# Designing a minibinder against aminopeptidase N

The starting design is a 67-residue minibinder that lays three helices against a mostly helical surface of aminopeptidase N from Alphaproteobacteria.

Target sequence: MIGSFANGNPTGFNRKDGAGYELLADCALRIDKFNPNMAARLLGAFESWRILEPGRQARAKASLEGLANAELSNDSYEIVSKTLGDE

Starting design: DSDDDDADAIEKAFDEFLDENVDVIESILKKLDDQDPDGPLDPEINKKIMELIEKMEDFLEKVKKMK

This is the structural model for those sequences.
Amino acid sequence: MIGSFANGNPTGFNRKDGAGYELLADCALRIDKFNPNMAARLLGAFESWRILEPGRQARAKASLEGLANAELSNDSYEIVSKTLGDE
Amino acid sequence: DSDDDDADAIEKAFDEFLDENVDVIESILKKLDDQDPDGPLDPEINKKIMELIEKMEDFLEKVKKMK
Repeated sequence: MIGSFANGNPTGFNRKDGAGYELLADCALRIDKFNPNMAARLLGAFESWRILEPGRQARAKASLEGLANAELSNDSYEIVSKTLGDE
Repeated sequence: DSDDDDADAIEKAFDEFLDENVDVIESILKKLDDQDPDGPLDPEINKKIMELIEKMEDFLEKVKKMK
């Protein structure tokens, strides 16, 4: 059982609900403190968030908004701002 | 419904990326907790992050071809 759907789910994480975007956002935020260029490249995963189904779209958007309120490097903040809906 | 098909394909590709890399991502997060915030990034952690980025860029290339 564990080796199937739930093997990578130690925290009740359900990637089909968009929790993977939260994981990547946390990862990028923590990498940003050491290497903003790497963090910005990982944030590329959010580029297509607007075309996702509504549940995932909402989770991806919330993750980006959380990043925008966090202490980011200029490089990562610029990516987050553009991805969320610049202008 | 081609827009629905595109969203499904992107979501499936993302889930596959996560399935392949969740252990690496969690390993990176754990190692970053132990990393000295004032010191340079540990080369082993840096290598793992670069590997993750390569996999991410493979995923992004697939997404570009879907759009």

Helix 1 sets Phe14 against target Gly20, Tyr21 and Leu24. Helix 2 follows the target from Leu23 to Phe34, and helix 3 covers target Met38, Leu42 and Ala45. Binder acids form salt bridges with target Arg15, Arg30, Arg41 and Arg56.

All structures and binding effects here come from computation, not experiment. Each trial modifies the current lead, the best design so far, and is compared with it.

## 1. Leu18Glu and Lys67Arg

Swap in Leu18Glu and Lys67Arg and predicted binding weakens. Binder residue 18 trades its packing against target Arg15 and Gly20 for a salt bridge with target Arg56, while the new terminal arginine reaches target Ile51. Binder Phe14 and Phe17 both leave target Leu24, so the lost nonpolar contact may outweigh the gains.

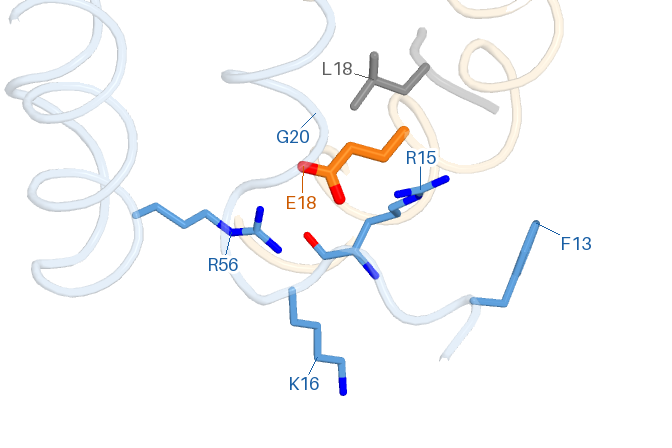
Leu18Glu near target Arg15, Gly20 and Arg56, with the old side chain gray, the new one orange and target residues blue. Only one of the repeated predictions is pictured each time, with dashes for its possible hydrogen bonds; the description keeps to bonds found in a majority of the models.

## 2. Leu32His and Leu41Val

The Leu32His, Leu41Val variant is dropped, with far worse predicted binding. Binder His32 still meets target Arg30 and Phe34, and binder Val41 still meets Phe34. A more polar side chain and a shorter one may cover that ring less well. Helix 1 also loses its hold on target Arg15.

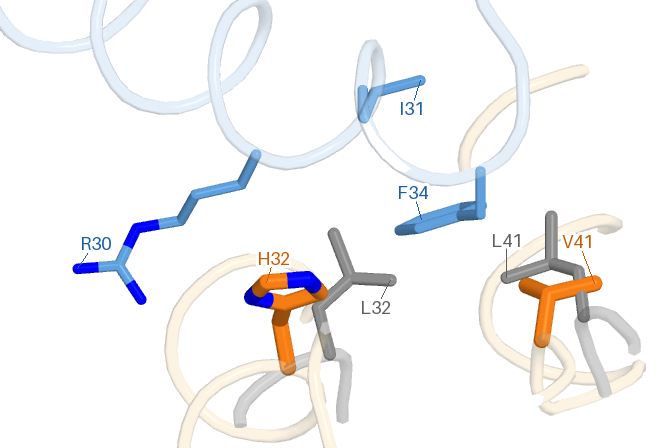
Leu32His and Leu41Val with target Arg30, Ile31 and Phe34.

## 3. Ile25Met and Leu29Ile

For this binder, Ile25Met with Leu29Ile is predicted to help binding. Binder Ile25 touches only target Leu23, whereas the longer, flexible methionine also reaches Leu24 and Cys27, plausibly filling this nonpolar patch better. Binder Ile29 stays against target Asp26, Cys27 and Arg30 but gives up Leu23 and a backbone hydrogen bond to Arg30. Both replacements enter the current lead.

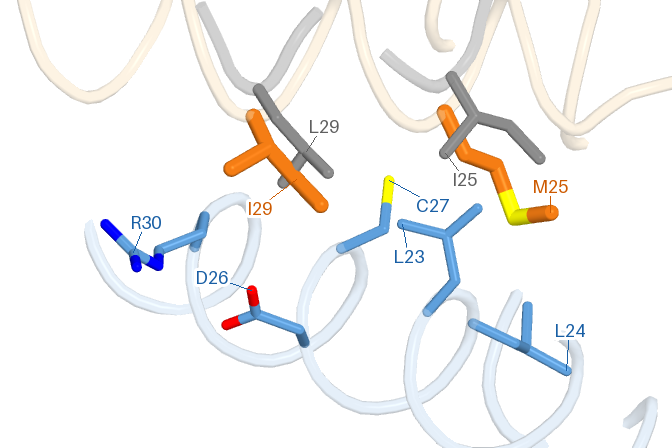
Ile25Met and Leu29Ile with target Leu23, Leu24, Asp26, Cys27 and Arg30.

## 4. Ala7Leu, Ile28Tyr, Ile29Gln and Asp36Phe

Swap in Ala7Leu, Ile28Tyr, Ile29Gln and Asp36Phe and the binder is predicted to be far weaker, with no reliable placement on the target. In the current lead, Ala7 meets target Ile51, Asp36 grazes target Phe34, and both isoleucines touch target Cys27. Added bulk and polarity near Cys27 could be responsible, but no replacement can be singled out.

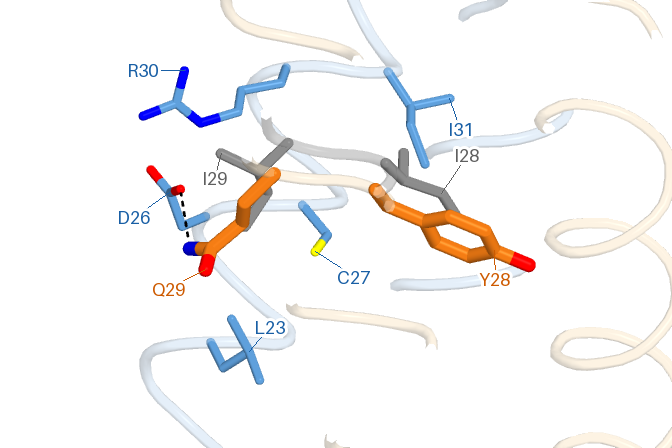
Ile28Tyr and Ile29Gln with target Cys27, Arg30 and Ile31.

## 5. Leu52Ile and Glu57Asp

The Leu52Ile, Glu57Asp variant is set aside, as modelled binding is worse. Binder residue 52 still touches target Leu42, and the shorter acid still pairs with target Arg41. Those contacts do not explain the result, though elsewhere binder Glu11 loses its salt bridge to target Arg56.

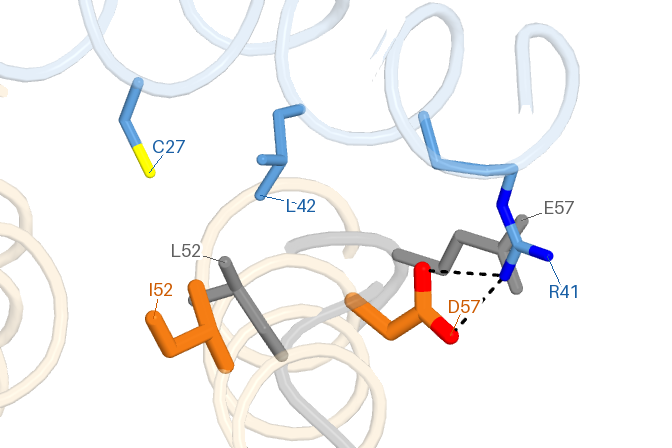
Leu52Ile and Glu57Asp with target Cys27, Arg41 and Leu42.

## 6. Ile29Lys and Glu57Lys

For this binder, Ile29Lys with Glu57Lys greatly hinders predicted binding. Binder Lys29 gains a salt bridge to target Asp26 but lies close to target Arg30. Binder Lys57 turns the salt bridge with target Arg41 into another meeting of positive charges. Repulsion from these arginines is a likely cost.

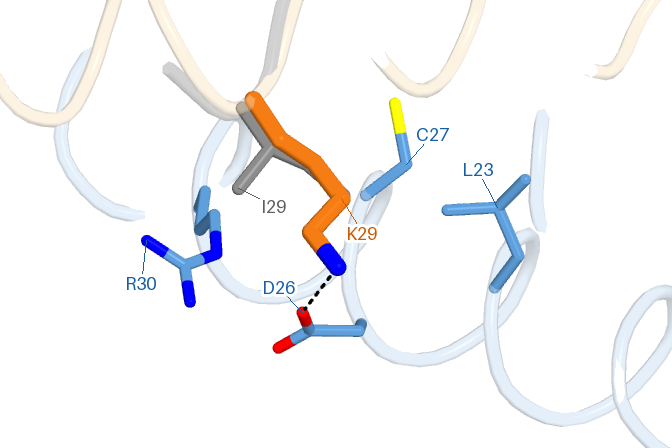
Ile29Lys with target Leu23, Asp26, Cys27 and Arg30.

## 7. Asp8Arg and Met56Lys

Swap in Asp8Arg and Met56Lys and the binder ends up stronger in the prediction. Binder residue 8 has no lasting target contact either way. Like the methionine, binder Lys56 lies against target Leu42 and Ala45, and it adds a hydrogen bond to the backbone of target Arg41. A slim chain with a polar tip seems to suit this spot, although the replacements are not tested apart. Both are carried forward.

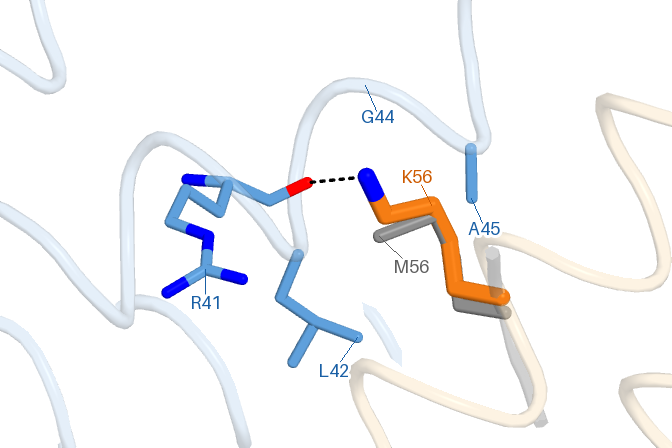
Met56Lys with target Arg41, Leu42, Gly44 and Ala45.

## 8. Glu11Thr and Phe14Met

The Glu11Thr, Phe14Met variant brings no clear gain or loss in predicted binding, so the current lead stays. Binder Thr11 keeps the hydrogen bond to the backbone of target Glu53 but loses the salt bridge to target Arg56. Binder Met14 keeps target Tyr21, Phe46 and Leu52 while releasing Leu24 and Ala45. A new hydrogen bond from binder Asp15 to target Tyr21 may compensate.

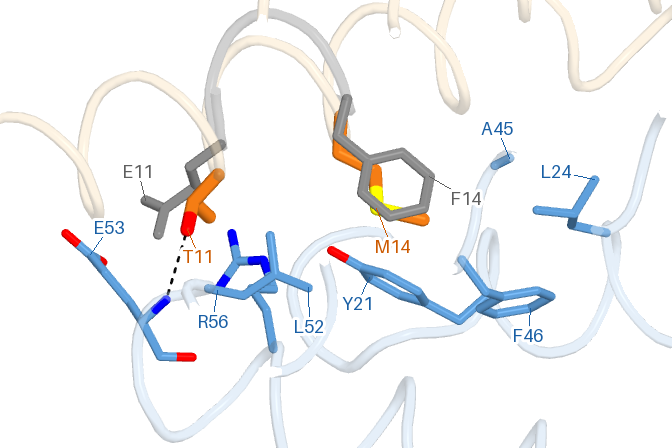
Glu11Thr and Phe14Met with target Tyr21, Phe46, Leu52, Glu53 and Arg56.

## 9. Ile10Ala and Phe14Met

For this binder, Ile10Ala with Phe14Met is expected to hinder binding. Binder Ala10 still touches target Ile51, with less side chain to offer, and binder Met14 now retains only target Tyr21. Compared with trial 8, this suggests that methionine's fit depends on its neighbours, perhaps including the bulk of Ile10.

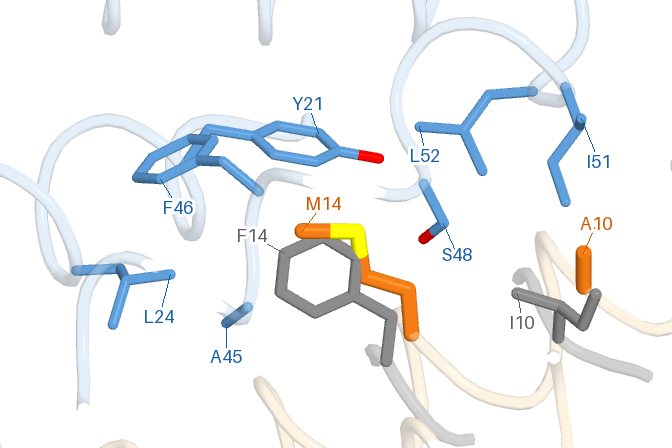
Ile10Ala and Phe14Met with target Tyr21, Phe46, Ile51 and Leu52.

## 10. Leu32Pro and Leu60Pro

Swap in Leu32Pro and Leu60Pro and modelled binding becomes far weaker. Binder Leu32 covers target Arg30, Ile31 and Phe34, whereas proline only brushes Arg30. Binder residue 60 loses its light contact around target Gly44. Proline cannot donate a backbone hydrogen bond, so both helices may also be distorted.

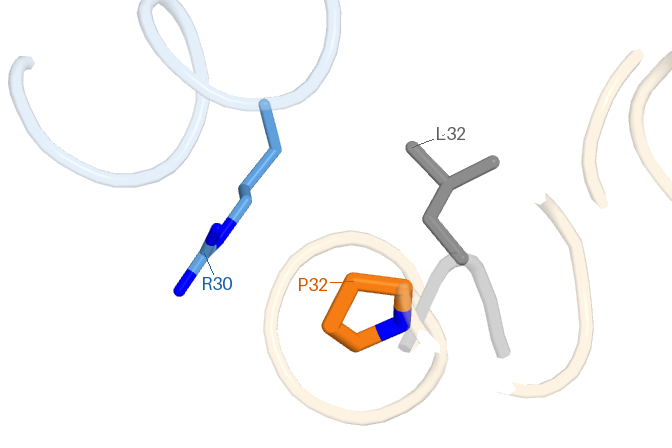
Leu32Pro near target Arg30, with the old binder laid onto the new pose.

## 11. Leu18Phe and Phe59Met

The Leu18Phe, Phe59Met variant is dropped for weaker predicted binding. Binder Phe18 reaches the same target residues as the leucine: Gly20, Tyr21 and Leu24. Binder Met59 loses the ring's contact with target Ala45. Binder Phe14 also leaves target Leu24 and Phe46, possibly crowded by the new ring nearby.

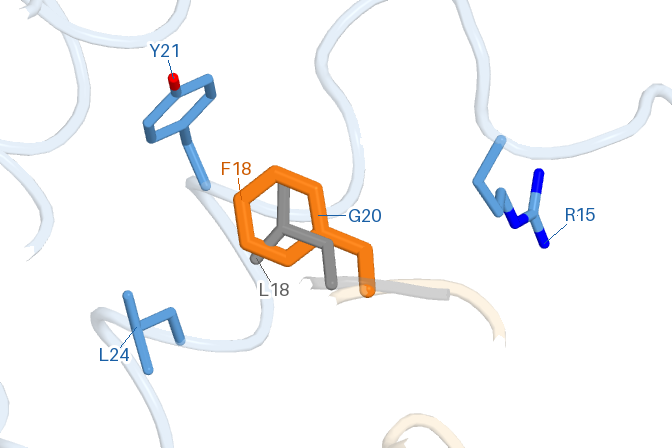
Leu18Phe with target Arg15, Gly20, Tyr21 and Leu24.

## 12. Phe17Gln and Val22Ala

For this binder, Phe17Gln with Val22Ala sharply hinders computed binding. The polar glutamine loses binder Phe17's contact with target Leu24, and binder residue 22 moves from target Leu23 to Arg15. Binder Phe14 and Phe59 lose contacts too, suggesting that the replaced side chains support a wider nonpolar cluster.

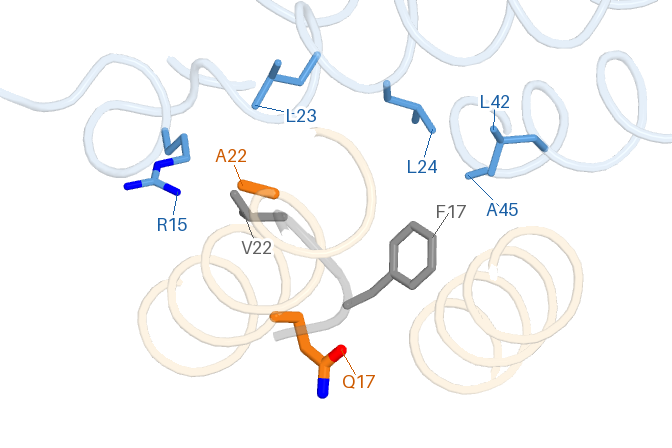
Phe17Gln and Val22Ala with target Arg15, Leu23 and Leu24.

## 13. Ile29Ala, Met50Ile, Leu52Phe and Ile53Leu

Swap in Ile29Ala, Met50Ile, Leu52Phe and Ile53Leu and the binder is modelled as far weaker. Binder Ala29 leaves target Asp26 and Cys27 and only skims Arg30. Helix 3 keeps its partners, with binder Phe52 adding target Leu24 and binder Leu53 adding target Leu42. The gap at position 29 is a plausible cause, though poor fit in helix 3 cannot be excluded.

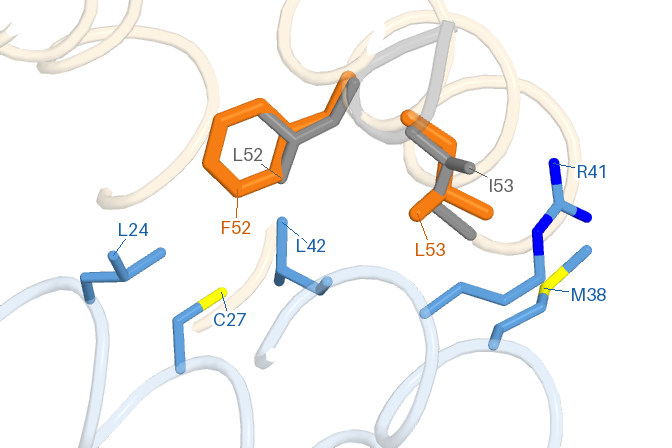
Leu52Phe and Ile53Leu with target Leu24, Met38, Arg41 and Leu42.

## 14. Glu57Leu and Leu60Phe

The Glu57Leu, Leu60Phe variant is not kept, since it is predicted to bind worse. Binder Leu57 cannot form the salt bridge with target Arg41 and hardly reaches it. Binder Phe60 rests against target Glu47, which the leucine only grazes. That contact probably does not repay the lost charge pair.

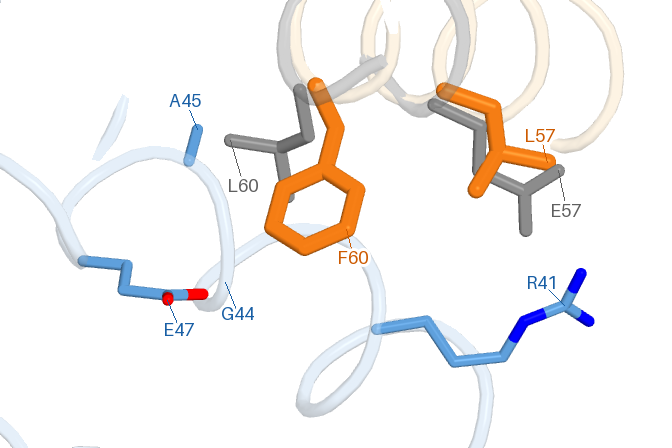
Glu57Leu and Leu60Phe with target Arg41, Gly44, Ala45 and Glu47.

## 15. Asp19Glu and Lys56Arg

For this binder, Asp19Glu with Lys56Arg hinders binding in the model. Binder Glu19 keeps the charge but loses the salt bridge to target Arg15. The binder's new arginine retains lysine's packing and its hydrogen bond to the backbone of target Arg41. Its broader tip may fit less well, but the contacts do not settle which replacement matters.

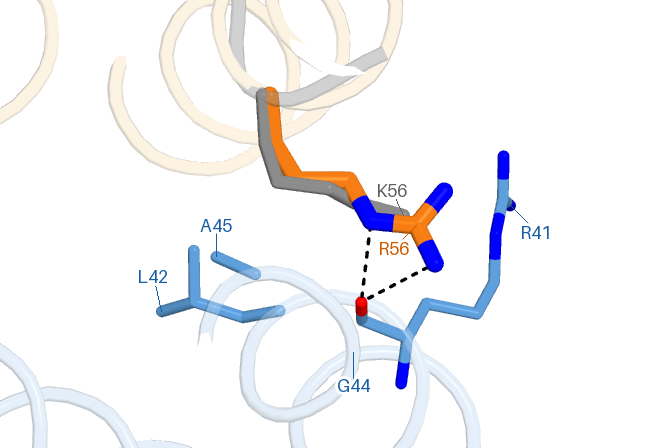
Lys56Arg with target Arg41, Leu42, Gly44 and Ala45.

## 16. Ala7Trp and Leu60Glu

Swap in Ala7Trp and Leu60Glu and expected binding falls. Binder Trp7 lies against target Ile51 and Glu53, where alanine only brushes Ile51. Binder Glu60, however, puts a negative charge beside target Glu47, and that repulsion may outweigh the extra packing.

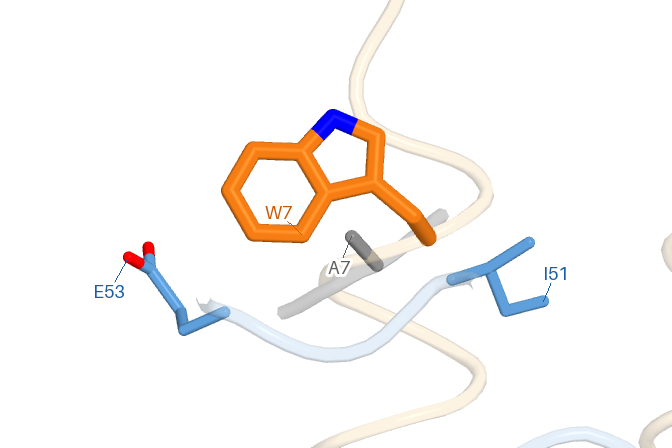
Ala7Trp with target Ile51 and Glu53.

## 17. Phe14Gly, Asp15Glu, Leu32Ile and Lys56Trp

The Phe14Gly, Asp15Glu, Leu32Ile, Lys56Trp variant is dropped, with far worse predicted binding and a shifted pose. Glycine gives up all of binder Phe14's contacts, probably leaving a cavity. Binder Trp56 reaches target Leu24 but loses Leu42 and the hydrogen bond to target Arg41. Binder Glu15 keeps the salt bridge to target Arg56, while binder Ile32 loses target Ile31.

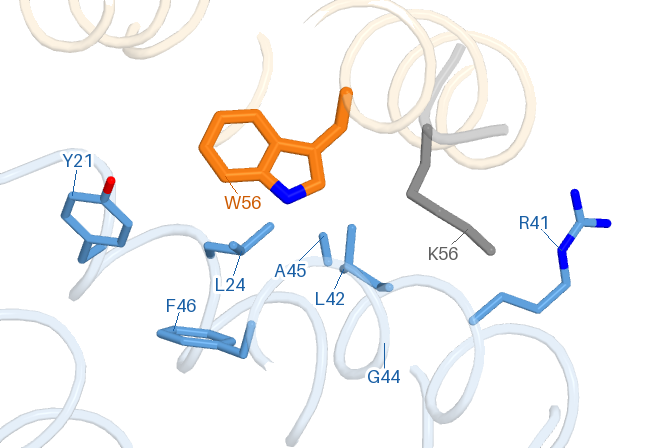
Lys56Trp with target Leu24, Arg41, Leu42 and Ala45.

## 18. Asp19Ser, Glu26Arg, Leu60Met and Lys67Gln

For this binder, combining Asp19Ser, Glu26Arg, Leu60Met and Lys67Gln helps predicted binding. Binder Met60 settles against target Gly44 and Glu47, perhaps because it is more flexible than leucine and uncharged. Binder residue 26 still touches target Leu23, and residue 67 stays clear of the target. Binder Ser19 gives up the salt bridge to target Arg15, which therefore seems dispensable. All four are carried forward, with the credit unresolved.

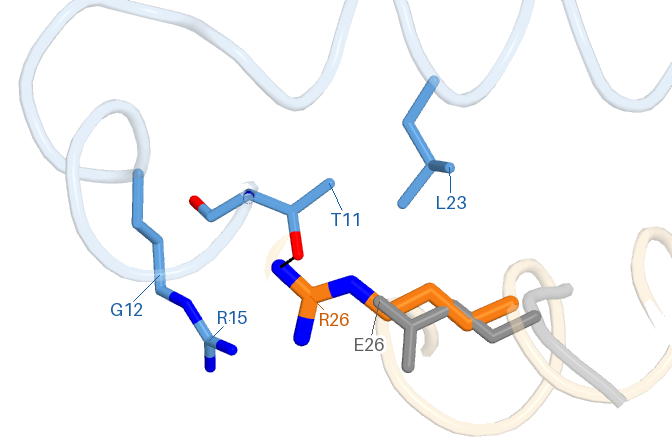
Glu26Arg with target Gly12, Arg15 and Leu23.

## 19. Asp15Met and Ile53Thr

Swap in Asp15Met and Ile53Thr and the modelled binder ends up weaker. Binder Met15 touches target Tyr21 and Arg56 but forfeits the salt bridge with that arginine. The smaller, polar binder Thr53 keeps target Met38 and loses Arg41. Either loss could contribute.

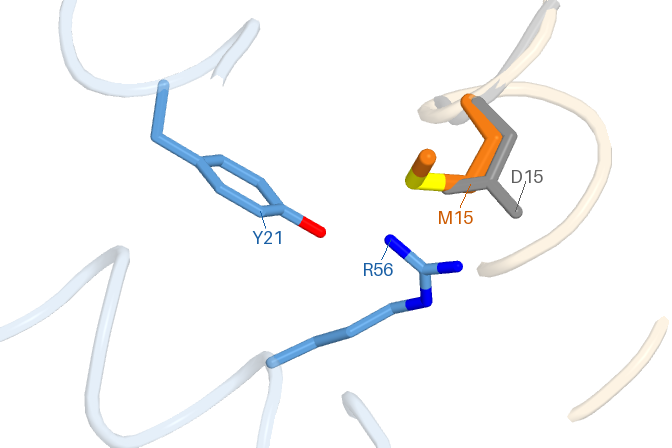
Asp15Met with target Tyr21 and Arg56.

## The final design

The best design is the one from trial 18, predicted to bind far better than the start and with a confidently modelled interface. It carries Asp8Arg, Asp19Ser, Ile25Met, Glu26Arg, Leu29Ile, Met56Lys, Leu60Met and Lys67Gln. In this complex, binder Arg8 also hydrogen-bonds to the backbone of target Ile51.

Final sequence: DSDDDDARAIEKAFDEFLSENVDVMRSIIKKLDDQDPDGPLDPEINKKIMELIEKKEDFMEKVKKMQ

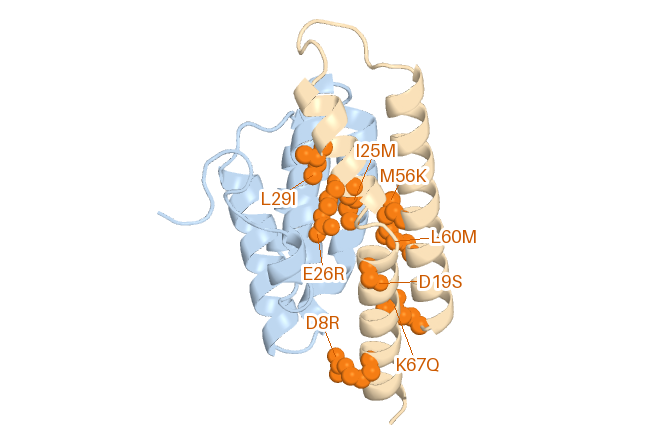
The whole final complex, with the target pale blue, the binder pale orange and side chains that differ from the start as orange spheres.

## What this target wants from a binder

Most replacements are tested only in groups, so preferences at single positions are inferences. The predictions favor a broad nonpolar face. On helix 1, binder Ile10, Phe14, Phe17 and Leu18 cover target Tyr21, Leu24, Phe46, Ile51 and Leu52. On helix 2, binder Met25 and Ile29 fit around target Cys27, while Leu32 and the loop's Leu41 cover target Phe34. On helix 3, binder Ile53 and Phe59 meet target Met38 and Ala45, and flexible Met60 lies beside target Gly44.

Among polar contacts, the predictions favor acids at binder positions 15 and 57, facing target Arg56 and Arg41, and lysine at binder position 56, bonding to the backbone of target Arg41. The salt bridges from binder Glu11 and Asp19 appear more expendable.

They disfavor positive charge beside the side chains of target Arg30 and Arg41, negative charge beside target Glu47, proline in the helices, and small or polar substitutes in the nonpolar face. Extra bulk that merely adds contacts is no guarantee of better predicted binding.